Interviewer: The target is a peptidase from Oricola, and the binder is a nanobody.

Target: MHADSDRREREELNAARKRGDILALSEILDRLPGGIGDNVIEVEIDREHGRFLYEIYYLGADGRRREITVDARDASILERGDD

Starting nanobody: QVQLVESGGGSVQAGGSLRLSCAASGNISSLYTLGWFRQAPGKEREGVAALVLLLDKPYYADSVKGRFTVSLDNAKNTVYLQMNSLKPEDTALYYCAAGGRTLILGVLNAEEYDYWGQGTQVTVSA

Predicted structure:
């Protein structure tokens, strides 16, 4: 379904993490606003203008699927909304 | 394109152990979640165990916790399911599955997985 950017591959992501260019996913999940990190459904990786983004889908308190997109470098929030 | 080939199934008496293997080949660098599923005759396919690679974290169905262990050998691109203290209720066709998404709450939901092996039979006699 969301295939093409995901094919940029775990290898490129791991290399960026080892260089210190991005945070580990576990660290990003720990930095999210309260209630999100414990309710994550899935995570997709995207690349935009040479930067890695985590698109994080989670179950909101109302039971709805919601999305938060963060910059992988520092977990800064770029977007929030419904899926 | 990803290919998954299971092996290690067989027959064992209750209380015994088996280790299943799943060899992965093809475009495996695109995979982020690896899972084991099973299906007994007349039942729905159910999630058994999985690994979320970006978290290096295993997940287990309640029915197998403490008895089964999932692990990955990166050098061989092979995921294992160590099954201990086997019960007749564990009798099923066991499938390896893989996905291109990092699954967390949905990690044991079969419909979330993109690639599947052909299955290996496990039979546990009383």
């Amino acid at each position: 379904m969301h295939a093409d950017s995901d094919r940029r591959e775990r290898e490129e992501l791991n290399a960026a993490r080892k260089r210190g260019d991005i945070l580990a996913l576990s660290e990003i999940l720990d930095r999210l606003p309260g209630g999100i990190g414990d309710n994550v459904i899935e995570v997709e990786i995207d690349r935009e203008h040479g930067r890695f983004l985590y698109e994080i889908y989670y179950l909101g308190a109302d039971g709805r699927r919601r999305e938060i997109t963060v910059d992988a470098r520092d977990a800064s929030i770029l977007e929030r909304g419904d899926d | 394109q990803v290919q998954l080939v299971e092996s290690g199934g067989g027959s064992v008496q209750a209380g015994g152990s088996l280790r299943l293997s799943c060899a992965a080949s093809g475009n495996i660098s695109s995979l982020y979640t690896l899972g084991w599923f099973r299906q007994a005759p007349g039942k729905e396919r159910e999630g058994v165990a999985a690994l979320v690679l970006l978290l290096d974290k295993p997940y287990y169905a309640d029915s197998v916790k403490g008895r089964f262990t999932v692990s990955l050998d990166n050098a061989k691109n092979t995921v294992y399911l160590q099954m201990n203290s086997l019960k007749p209720e564990d009798t099923a066709l066991y499938y390896c599955a893989a996905g291109g998404r990092t699954l967390i709450l949905g990690v044991l939901n079969a419909e979330e997985y993109d690639y599947w092996g052909q299955g290996t039979q496990v039979t546990v006699s009383a």

Every structure and every binding effect discussed here is computed; none has been measured. Consider the edit serine 29 to glycine in the first binding loop, CDR1. Does it raise, lower, or preserve binding to the target?

Designer: Raises it, by prediction, so glycine joins the baseline. Numbers here simply count along each chain. Ser29 makes only slight contact with the target's Arg10 and Glu11. Gly29 has no side chain, and its backbone hydrogen-bonds with the backbones of the target's Arg7 and Arg10. My inference is that losing the side chain lets the loop sit closer. Nearby, the binder's Tyr32 also gains a hydrogen bond to the target's Glu9.

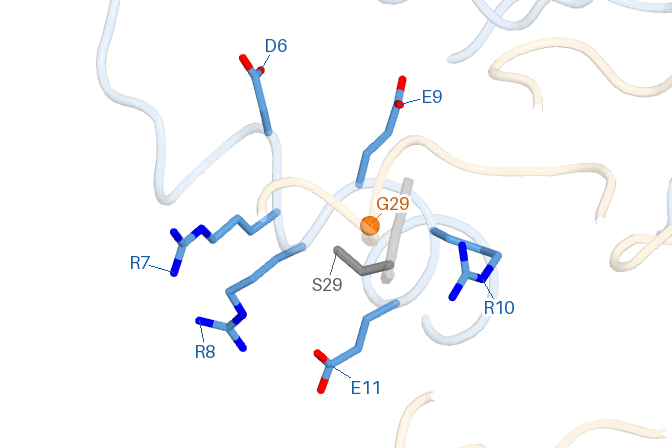
Serine 29 to glycine, with the old side chain gray, the new residue orange and the target's residues, including Arg7 and Arg10, blue. Each close-up shows one of several predicted models, with close polar atoms joined by dashes; the text counts only contacts that most of the models share.

Interviewer: Next is leucine 105 to tyrosine, in the long third loop, CDR3. What's the verdict?

Designer: Unfavourable, with much weaker predicted binding; the baseline keeps leucine. Leu105 packs against the target's Asn39, Val40 and Ile41, and its backbone pairs with Val40 and Ile41. The model can't place Tyr105 reliably, so its contacts can't be read. Perhaps the larger, more polar ring fits poorly where leucine sits.

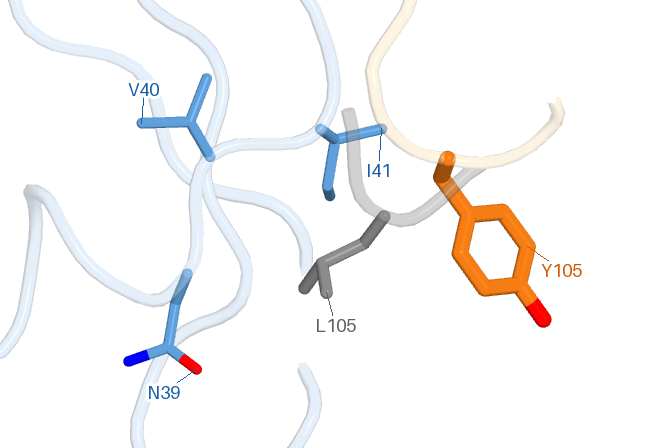
Leucine 105 to tyrosine, beside the target's Asn39, Val40 and Ile41.

Interviewer: What does tyrosine 32 to tryptophan, in CDR1, do to the strength of the complex?

Designer: It weakens it severely, according to the model, so tyrosine stays. Tyr32 hydrogen-bonds to the target's Glu9 and packs on Glu9, Arg10 and Ile45. Trp32 still covers Arg10 and Ile45 but loses Glu9. The binder's Asn27 and Gly29 also lose their contacts with Arg7. A likely factor is the missing hydroxyl, since tryptophan keeps the aromatic surface without it.

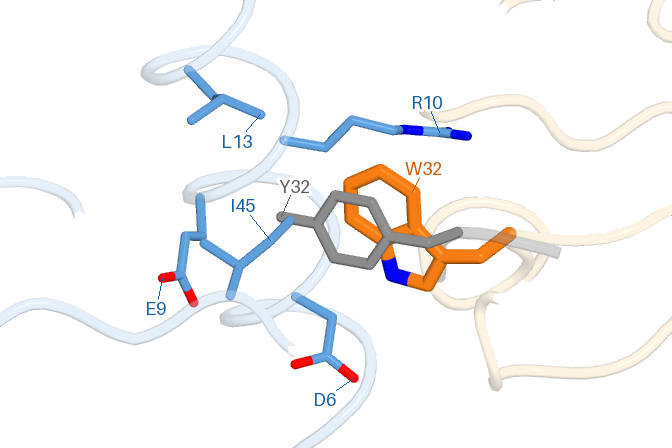
Tyrosine 32 to tryptophan, near the target's Glu9, Arg10 and Ile45.

Interviewer: What happens to binding in the glutamate 112 to tyrosine mutant, towards the end of CDR3?

Designer: It likely goes down, and by a lot; glutamate stays. Glu112 sits near the target's Glu42, negative beside negative. Tyr112 removes that clash of charge but makes no lasting contact with the target. The contacts don't explain so large a predicted loss.

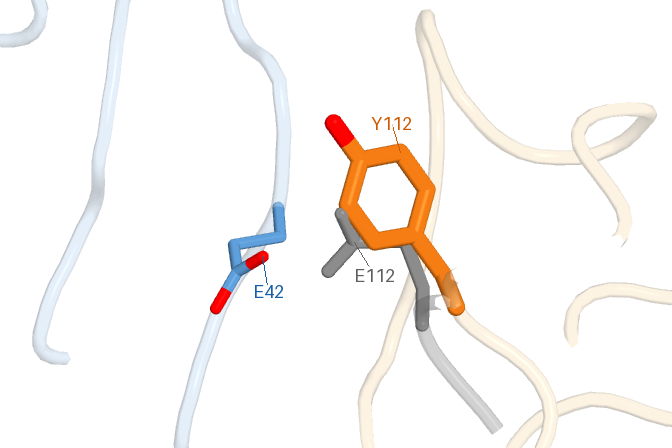
Glutamate 112 to tyrosine, near the target's Glu42.

Interviewer: Consider three edits together: leucine 31 to isoleucine in CDR1, with glycine 99 to alanine and threonine 102 to isoleucine in CDR3. Do they raise, lower, or preserve binding?

Designer: They raise it, by prediction, and all three enter the baseline. Ile31 keeps the backbone hydrogen bond to the target's Arg10 that Leu31 makes, and position 99 has no steady contact before or after. The visible change is at 102. Thr102 packs only on the target's Val43, while Ile102 reaches Leu25, Val43 and Ile45 and keeps the backbone pairing with Val43. A greasier side chain plausibly suits that greasy patch, but the edits aren't separated, so none can claim the gain.

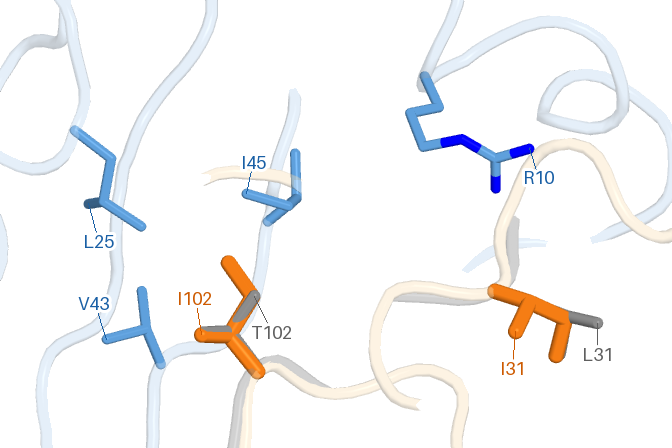
Threonine 102 to isoleucine and leucine 31 to isoleucine, with the target's Arg10, Leu25, Val43 and Ile45.

Interviewer: And leucine 53 to glutamine, in the second loop, CDR2? What's the verdict?

Designer: Unfavourable: predicted binding is far weaker, and leucine remains. Leu53 packs against the target's Arg10. Gln53 makes only faint contact with Arg10, Asn14 and Arg17. In CDR1, Gly29 loses its backbone bonds to Arg7 and Arg10, and Asn27 loses its packing on Arg7. The polar side chain probably gives up useful hydrophobic contact with the long arginine.

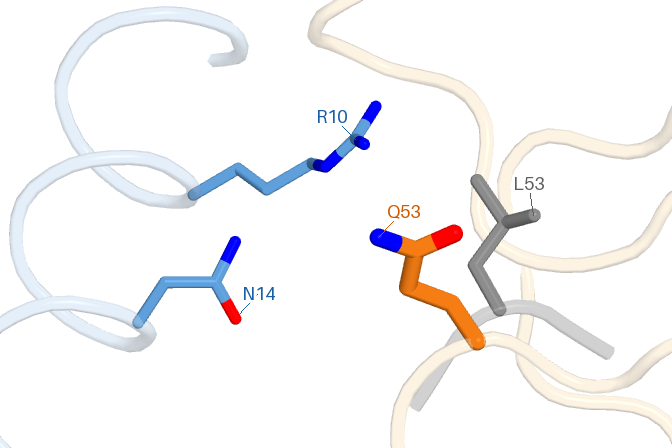
Leucine 53 to glutamine, beside the target's Arg10 and Asn14.

Interviewer: What does this trio do to the strength of the complex: glycine 29 to valine, serine 30 to valine, and leucine 55 to valine in CDR2?

Designer: It weakens it greatly, the model says, and none is kept. Val29 packs on the target's Arg7 but loses the backbone-to-backbone bonds of Gly29. Ser30's side chain hydrogen-bonds to the backbone of Asp6, which valine cannot do. Leu55 packs on Leu25 and Ser26; Val55, being shorter, holds only Leu25. Tyr32 loses its bond to Glu9 as well. The damage can't be divided among the three.

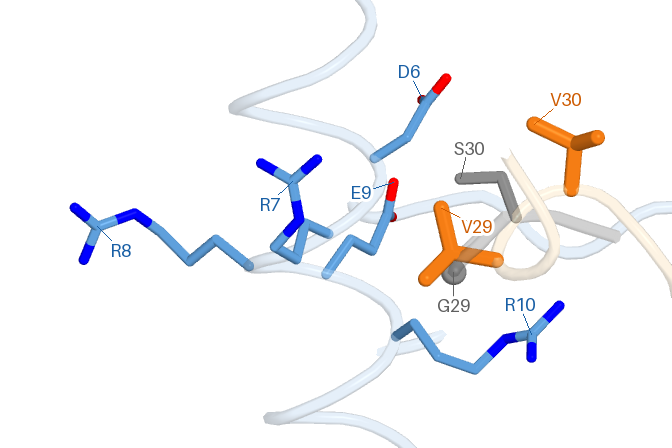
Glycine 29 to valine and serine 30 to valine, near the target's Asp6, Arg7 and Arg10.

Interviewer: What happens to binding in the mutant with tyrosine 32 to histidine and leucine 55 to lysine?

Designer: It's expected to drop sharply, so the baseline is unchanged. Tyr32 holds the target's Glu9, Arg10, Leu13 and Ile45, and Leu55 packs on Leu25 and Ser26. Neither replacement is placed with confidence, so there are no new contacts to interpret. A charged lysine is a doubtful partner for Leu25, but the pair leaves the blame shared.

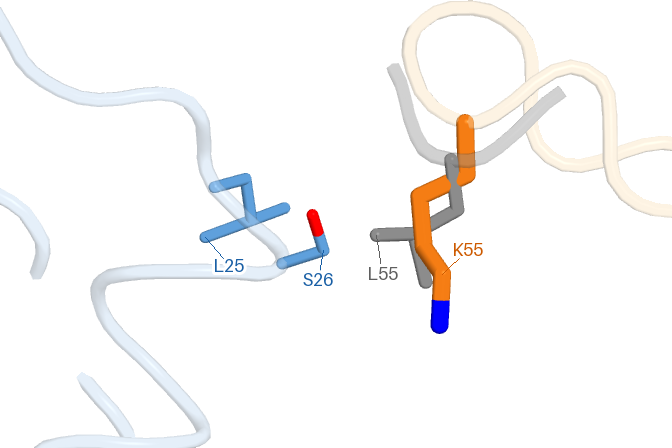
Leucine 55 to lysine, with the variant laid onto the earlier design's pose beside the target's Leu25 and Ser26.

Interviewer: Consider leucine 54 to glutamate and leucine 55 to isoleucine in CDR2, plus glycine 106 to proline in CDR3. Do they raise, lower, or preserve binding?

Designer: They lower it badly in the predictions, and all three are dropped. Glu54 still packs on the target's Leu25, adds Leu13, and hydrogen-bonds to the target's Tyr54. Ile55 keeps Leu25 but loses Ser26, while Pro106 packs on Ile41, which Gly106 only grazes. Against those gains, Gly29 loses its backbone bonds to Arg7 and Arg10, and Ser30 its bond to Asp6. Putting a negative charge against leucines may be part of the cost.

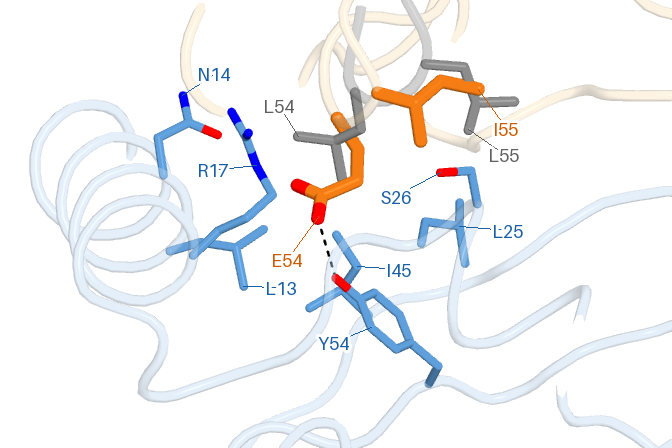
Leucine 54 to glutamate and leucine 55 to isoleucine, near the target's Leu13, Leu25, Ser26 and Tyr54.

Interviewer: What's the verdict on tyrosine 32 to aspartate, leucine 54 to phenylalanine and glutamate 112 to lysine, made together?

Designer: Unfavourable, with a large predicted loss; the baseline stands. Asp32 forms a salt bridge with the target's Arg10 but gives up Tyr32's contacts with Glu9, Leu13 and Ile45. Phe54 spreads over Arg10, Leu13, Arg17 and Leu25, where Leu54 packs on Leu25 alone. Lys112 pairs with Glu42, though it also sits near the positive Arg65. It seems new charge pairs and a bigger ring don't make up for what is lost, though the edits can't be judged singly.

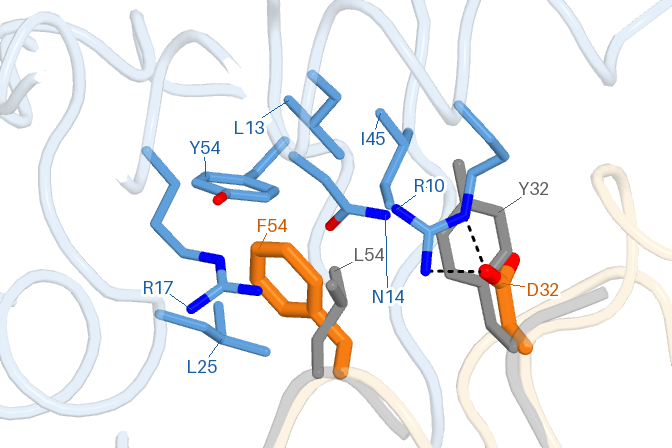
Leucine 54 to phenylalanine and tyrosine 32 to aspartate, around the target's Arg10, Leu13, Arg17 and Leu25.

Interviewer: What does glycine 29 to serine do to the strength of the complex, now that the rest of the baseline has moved on?

Designer: It weakens it, the model predicts, so glycine stays. Ser29 gains side-chain hydrogen bonds to the backbones of the target's Asp6 and Arg7, packs on Arg7, and keeps the backbone pairing with Arg10. It loses the backbone pairing with Arg7. That agrees with the first mutant, and suggests that the added side-chain bonds don't repay the lost backbone one.

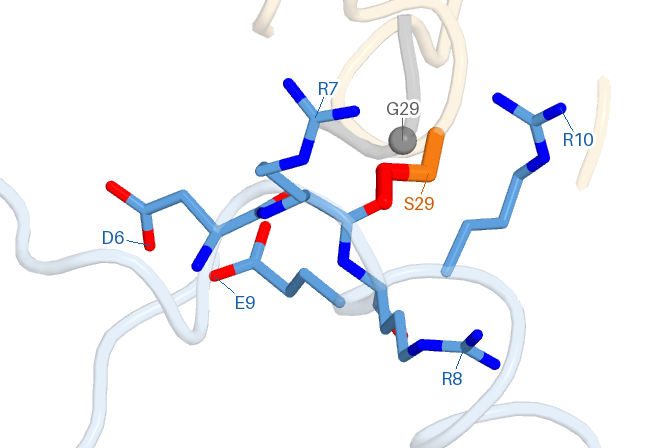
Glycine 29 to serine, near the target's Asp6, Arg7 and Arg10.

Interviewer: What happens to binding with asparagine 27 to tryptophan, leucine 55 to glutamine and isoleucine 102 to asparagine?

Designer: It likely falls a long way, and nothing is carried forward. In the baseline, Asn27 packs on the target's Arg7, Leu55 on Leu25 and Ser26, and Ile102 on Leu25, Val43 and Ile45. None of the three new side chains has a trustworthy position. Two polar replacements at greasy contacts look unfavourable, but the contributions can't be told apart.

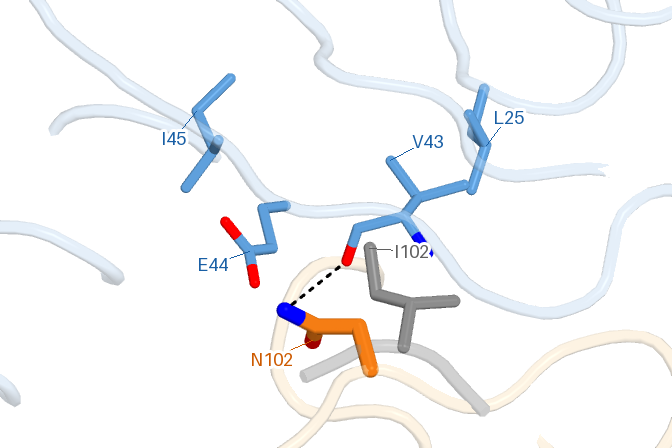
Isoleucine 102 to asparagine, beside the target's Leu25, Val43 and Ile45.

Interviewer: Consider leucine 108 to phenylalanine with glutamate 112 to serine, both in CDR3. Do they raise, lower, or preserve binding?

Designer: They raise it, by prediction, and both join the baseline. Position 108 has no steady target contact with either residue. Ser112 lightly touches the target's Glu42 and removes the like charge that Glu112 puts there, which may help. Leu103 now packs on Glu42, and Gly106 gains a backbone pairing with Ile41. In exchange, Gly29 loses its pairing with Arg7, and Arg101 its packing on Glu42. The two edits share the credit.

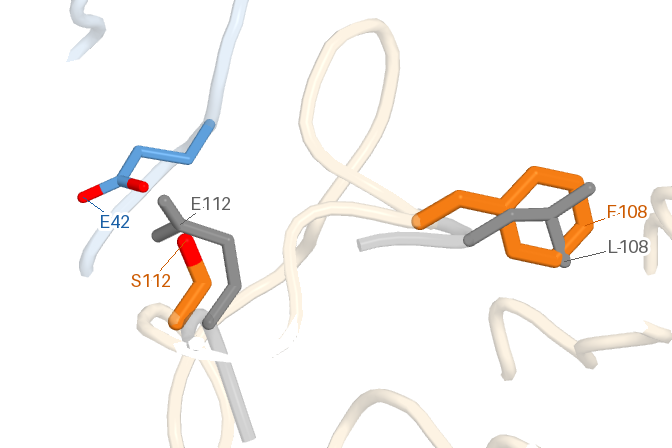
Glutamate 112 to serine and leucine 108 to phenylalanine, near the target's Glu42.

Interviewer: What's the verdict on glycine 29 to serine combined with leucine 105 to arginine?

Designer: Unfavourable, with weaker predicted binding, so neither is kept. Arg105 looks good on paper: it retains leucine's contacts with the target's Asn39, Val40 and Ile41, and adds hydrogen bonds to Asn39 and the backbone of Asp38. Ser29 bonds to the backbone of Arg7, yet Ser30 loses its bond to Asp6. Serine 29 is also predicted to hurt by itself in the earlier baseline, so the arginine's own effect stays unclear.

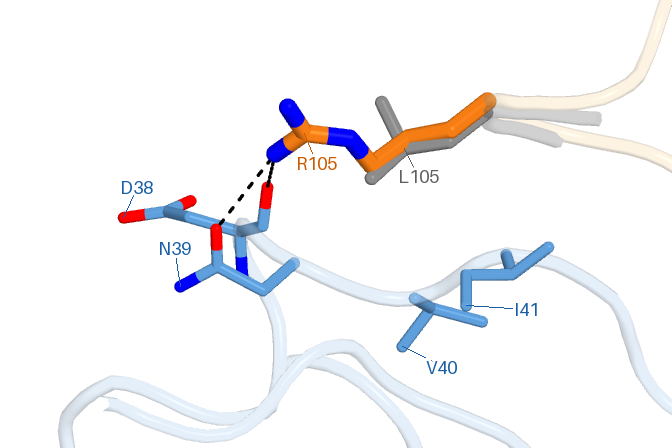
Leucine 105 to arginine, with the target's Asp38, Asn39, Val40 and Ile41.

Interviewer: What do glycine 29 to leucine, leucine 105 to phenylalanine and serine 112 to leucine do to the strength of the complex?

Designer: They weaken it heavily in the model, and the baseline holds. Gly29 pairs with the backbone of the target's Arg10, Leu105 covers Asn39, Val40 and Ile41, and Ser112 lightly touches Glu42. All three replacements are left without a dependable pose. Added bulk is a possible problem, but which site suffers most is unknown.

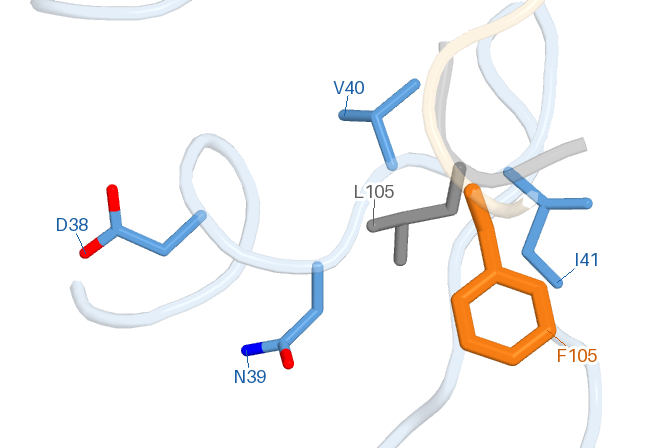
Leucine 105 to phenylalanine, near the target's Asn39, Val40 and Ile41.

Interviewer: What happens to binding in the mutant with glycine 29 to glutamine and serine 112 to arginine?

Designer: It likely stays about where it is, and the baseline is left as it was. Gln29 packs on the target's Arg7 and Arg8, bonds to the backbone of Glu11, and keeps the pairing with Arg10. Arg112 forms a salt bridge with Glu42 but lies near the positive Arg65. Meanwhile Ser30 loses its bond to Asp6, and Arg101 its packing on Glu44. Gains and losses may roughly cancel.

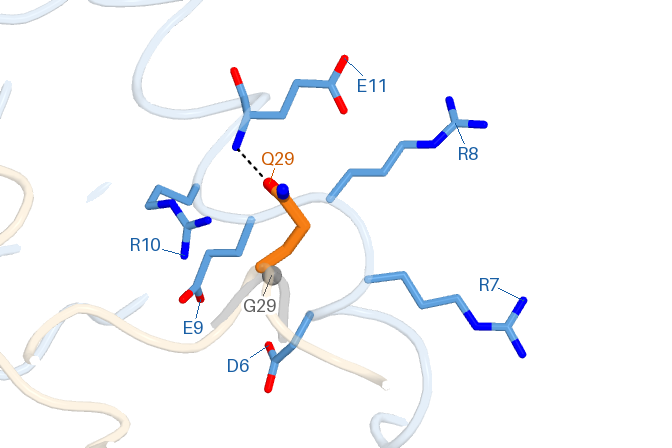
Glycine 29 to glutamine, near the target's Arg7, Arg8, Arg10 and Glu11.

Interviewer: Consider glycine 29 to tyrosine, leucine 55 to glycine and leucine 103 to tyrosine. Do they raise, lower, or preserve binding?

Designer: They lower it strongly, by prediction, and none is adopted. Tyr29 packs on the target's Asp6, Arg7 and Arg10, and Tyr103 still packs on Glu42 as Leu103 does. But Gly55 has no steady contact, so Leu25 and Ser26 lose their leucine partner. Tyr32 also loses its bond to Glu9, and Ser30 its bond to Asp6. Losing leucine's bulk at 55 probably matters, though the trio doesn't isolate it.

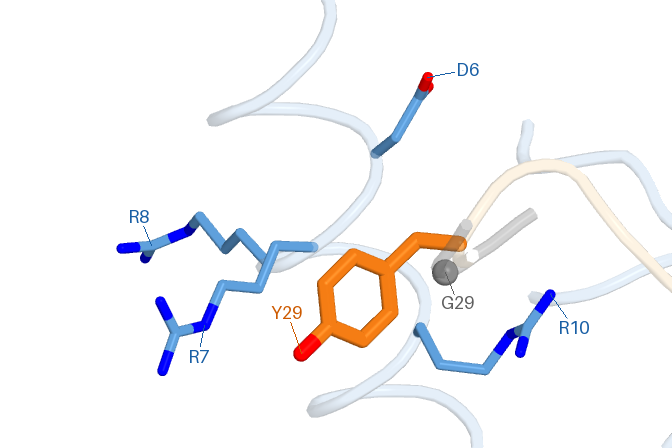
Glycine 29 to tyrosine, near the target's Asp6, Arg7 and Arg10.

Interviewer: Which design stands as the overall best?

Designer: The baseline carrying glycine 29, isoleucine 31, alanine 99, isoleucine 102, phenylalanine 108 and serine 112. It is predicted to bind far better than the starting nanobody.

Final nanobody: QVQLVESGGGSVQAGGSLRLSCAASGNIGSIYTLGWFRQAPGKEREGVAALVLLLDKPYYADSVKGRFTVSLDNAKNTVYLQMNSLKPEDTALYYCAAAGRILILGVFNAESYDYWGQGTQVTVSA

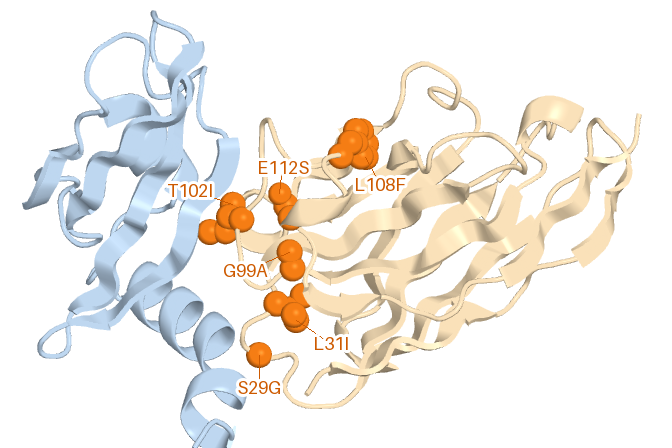
The whole final complex, with the target pale blue, the binder pale orange and the side chains that differ from the start shown as orange spheres.

Interviewer: So what does this target want from a binder?

Designer: The predictions favor a greasy core with polar contacts around it. In CDR2, leucine 53 should stay hydrophobic against the target's Arg10; glutamine alone is costly there. Leucines 54 and 55 face Leu25, and every mutant that changes either does much worse, though always alongside other edits. In CDR3, isoleucine 102 suits Leu25, Val43 and Ile45, with the same caution about shared credit.

Leucine 105 belongs over Asn39, Val40 and Ile41. Tyrosine alone fails badly there, while phenylalanine and arginine appear only in losing combinations. Tyrosine 32 offers both an aromatic face and a hydrogen bond to Glu9. Tryptophan alone is much worse, and histidine and aspartate fare no better in company.

At 29, glycine beats serine in both direct comparisons. Glutamine is tolerated in one pairing; valine, leucine and tyrosine appear only in mutants that lose heavily. Near Glu42, arginine 101 supplies a useful opposite charge. At 112, serine is part of a gain and arginine part of a neutral pair, but tyrosine alone is poor.

What to avoid, then, is polar or charged replacements in the leucine patch, and trading Tyr32 for a new salt bridge. A new contact is no guarantee either: several mutants gain some and are still predicted to bind worse.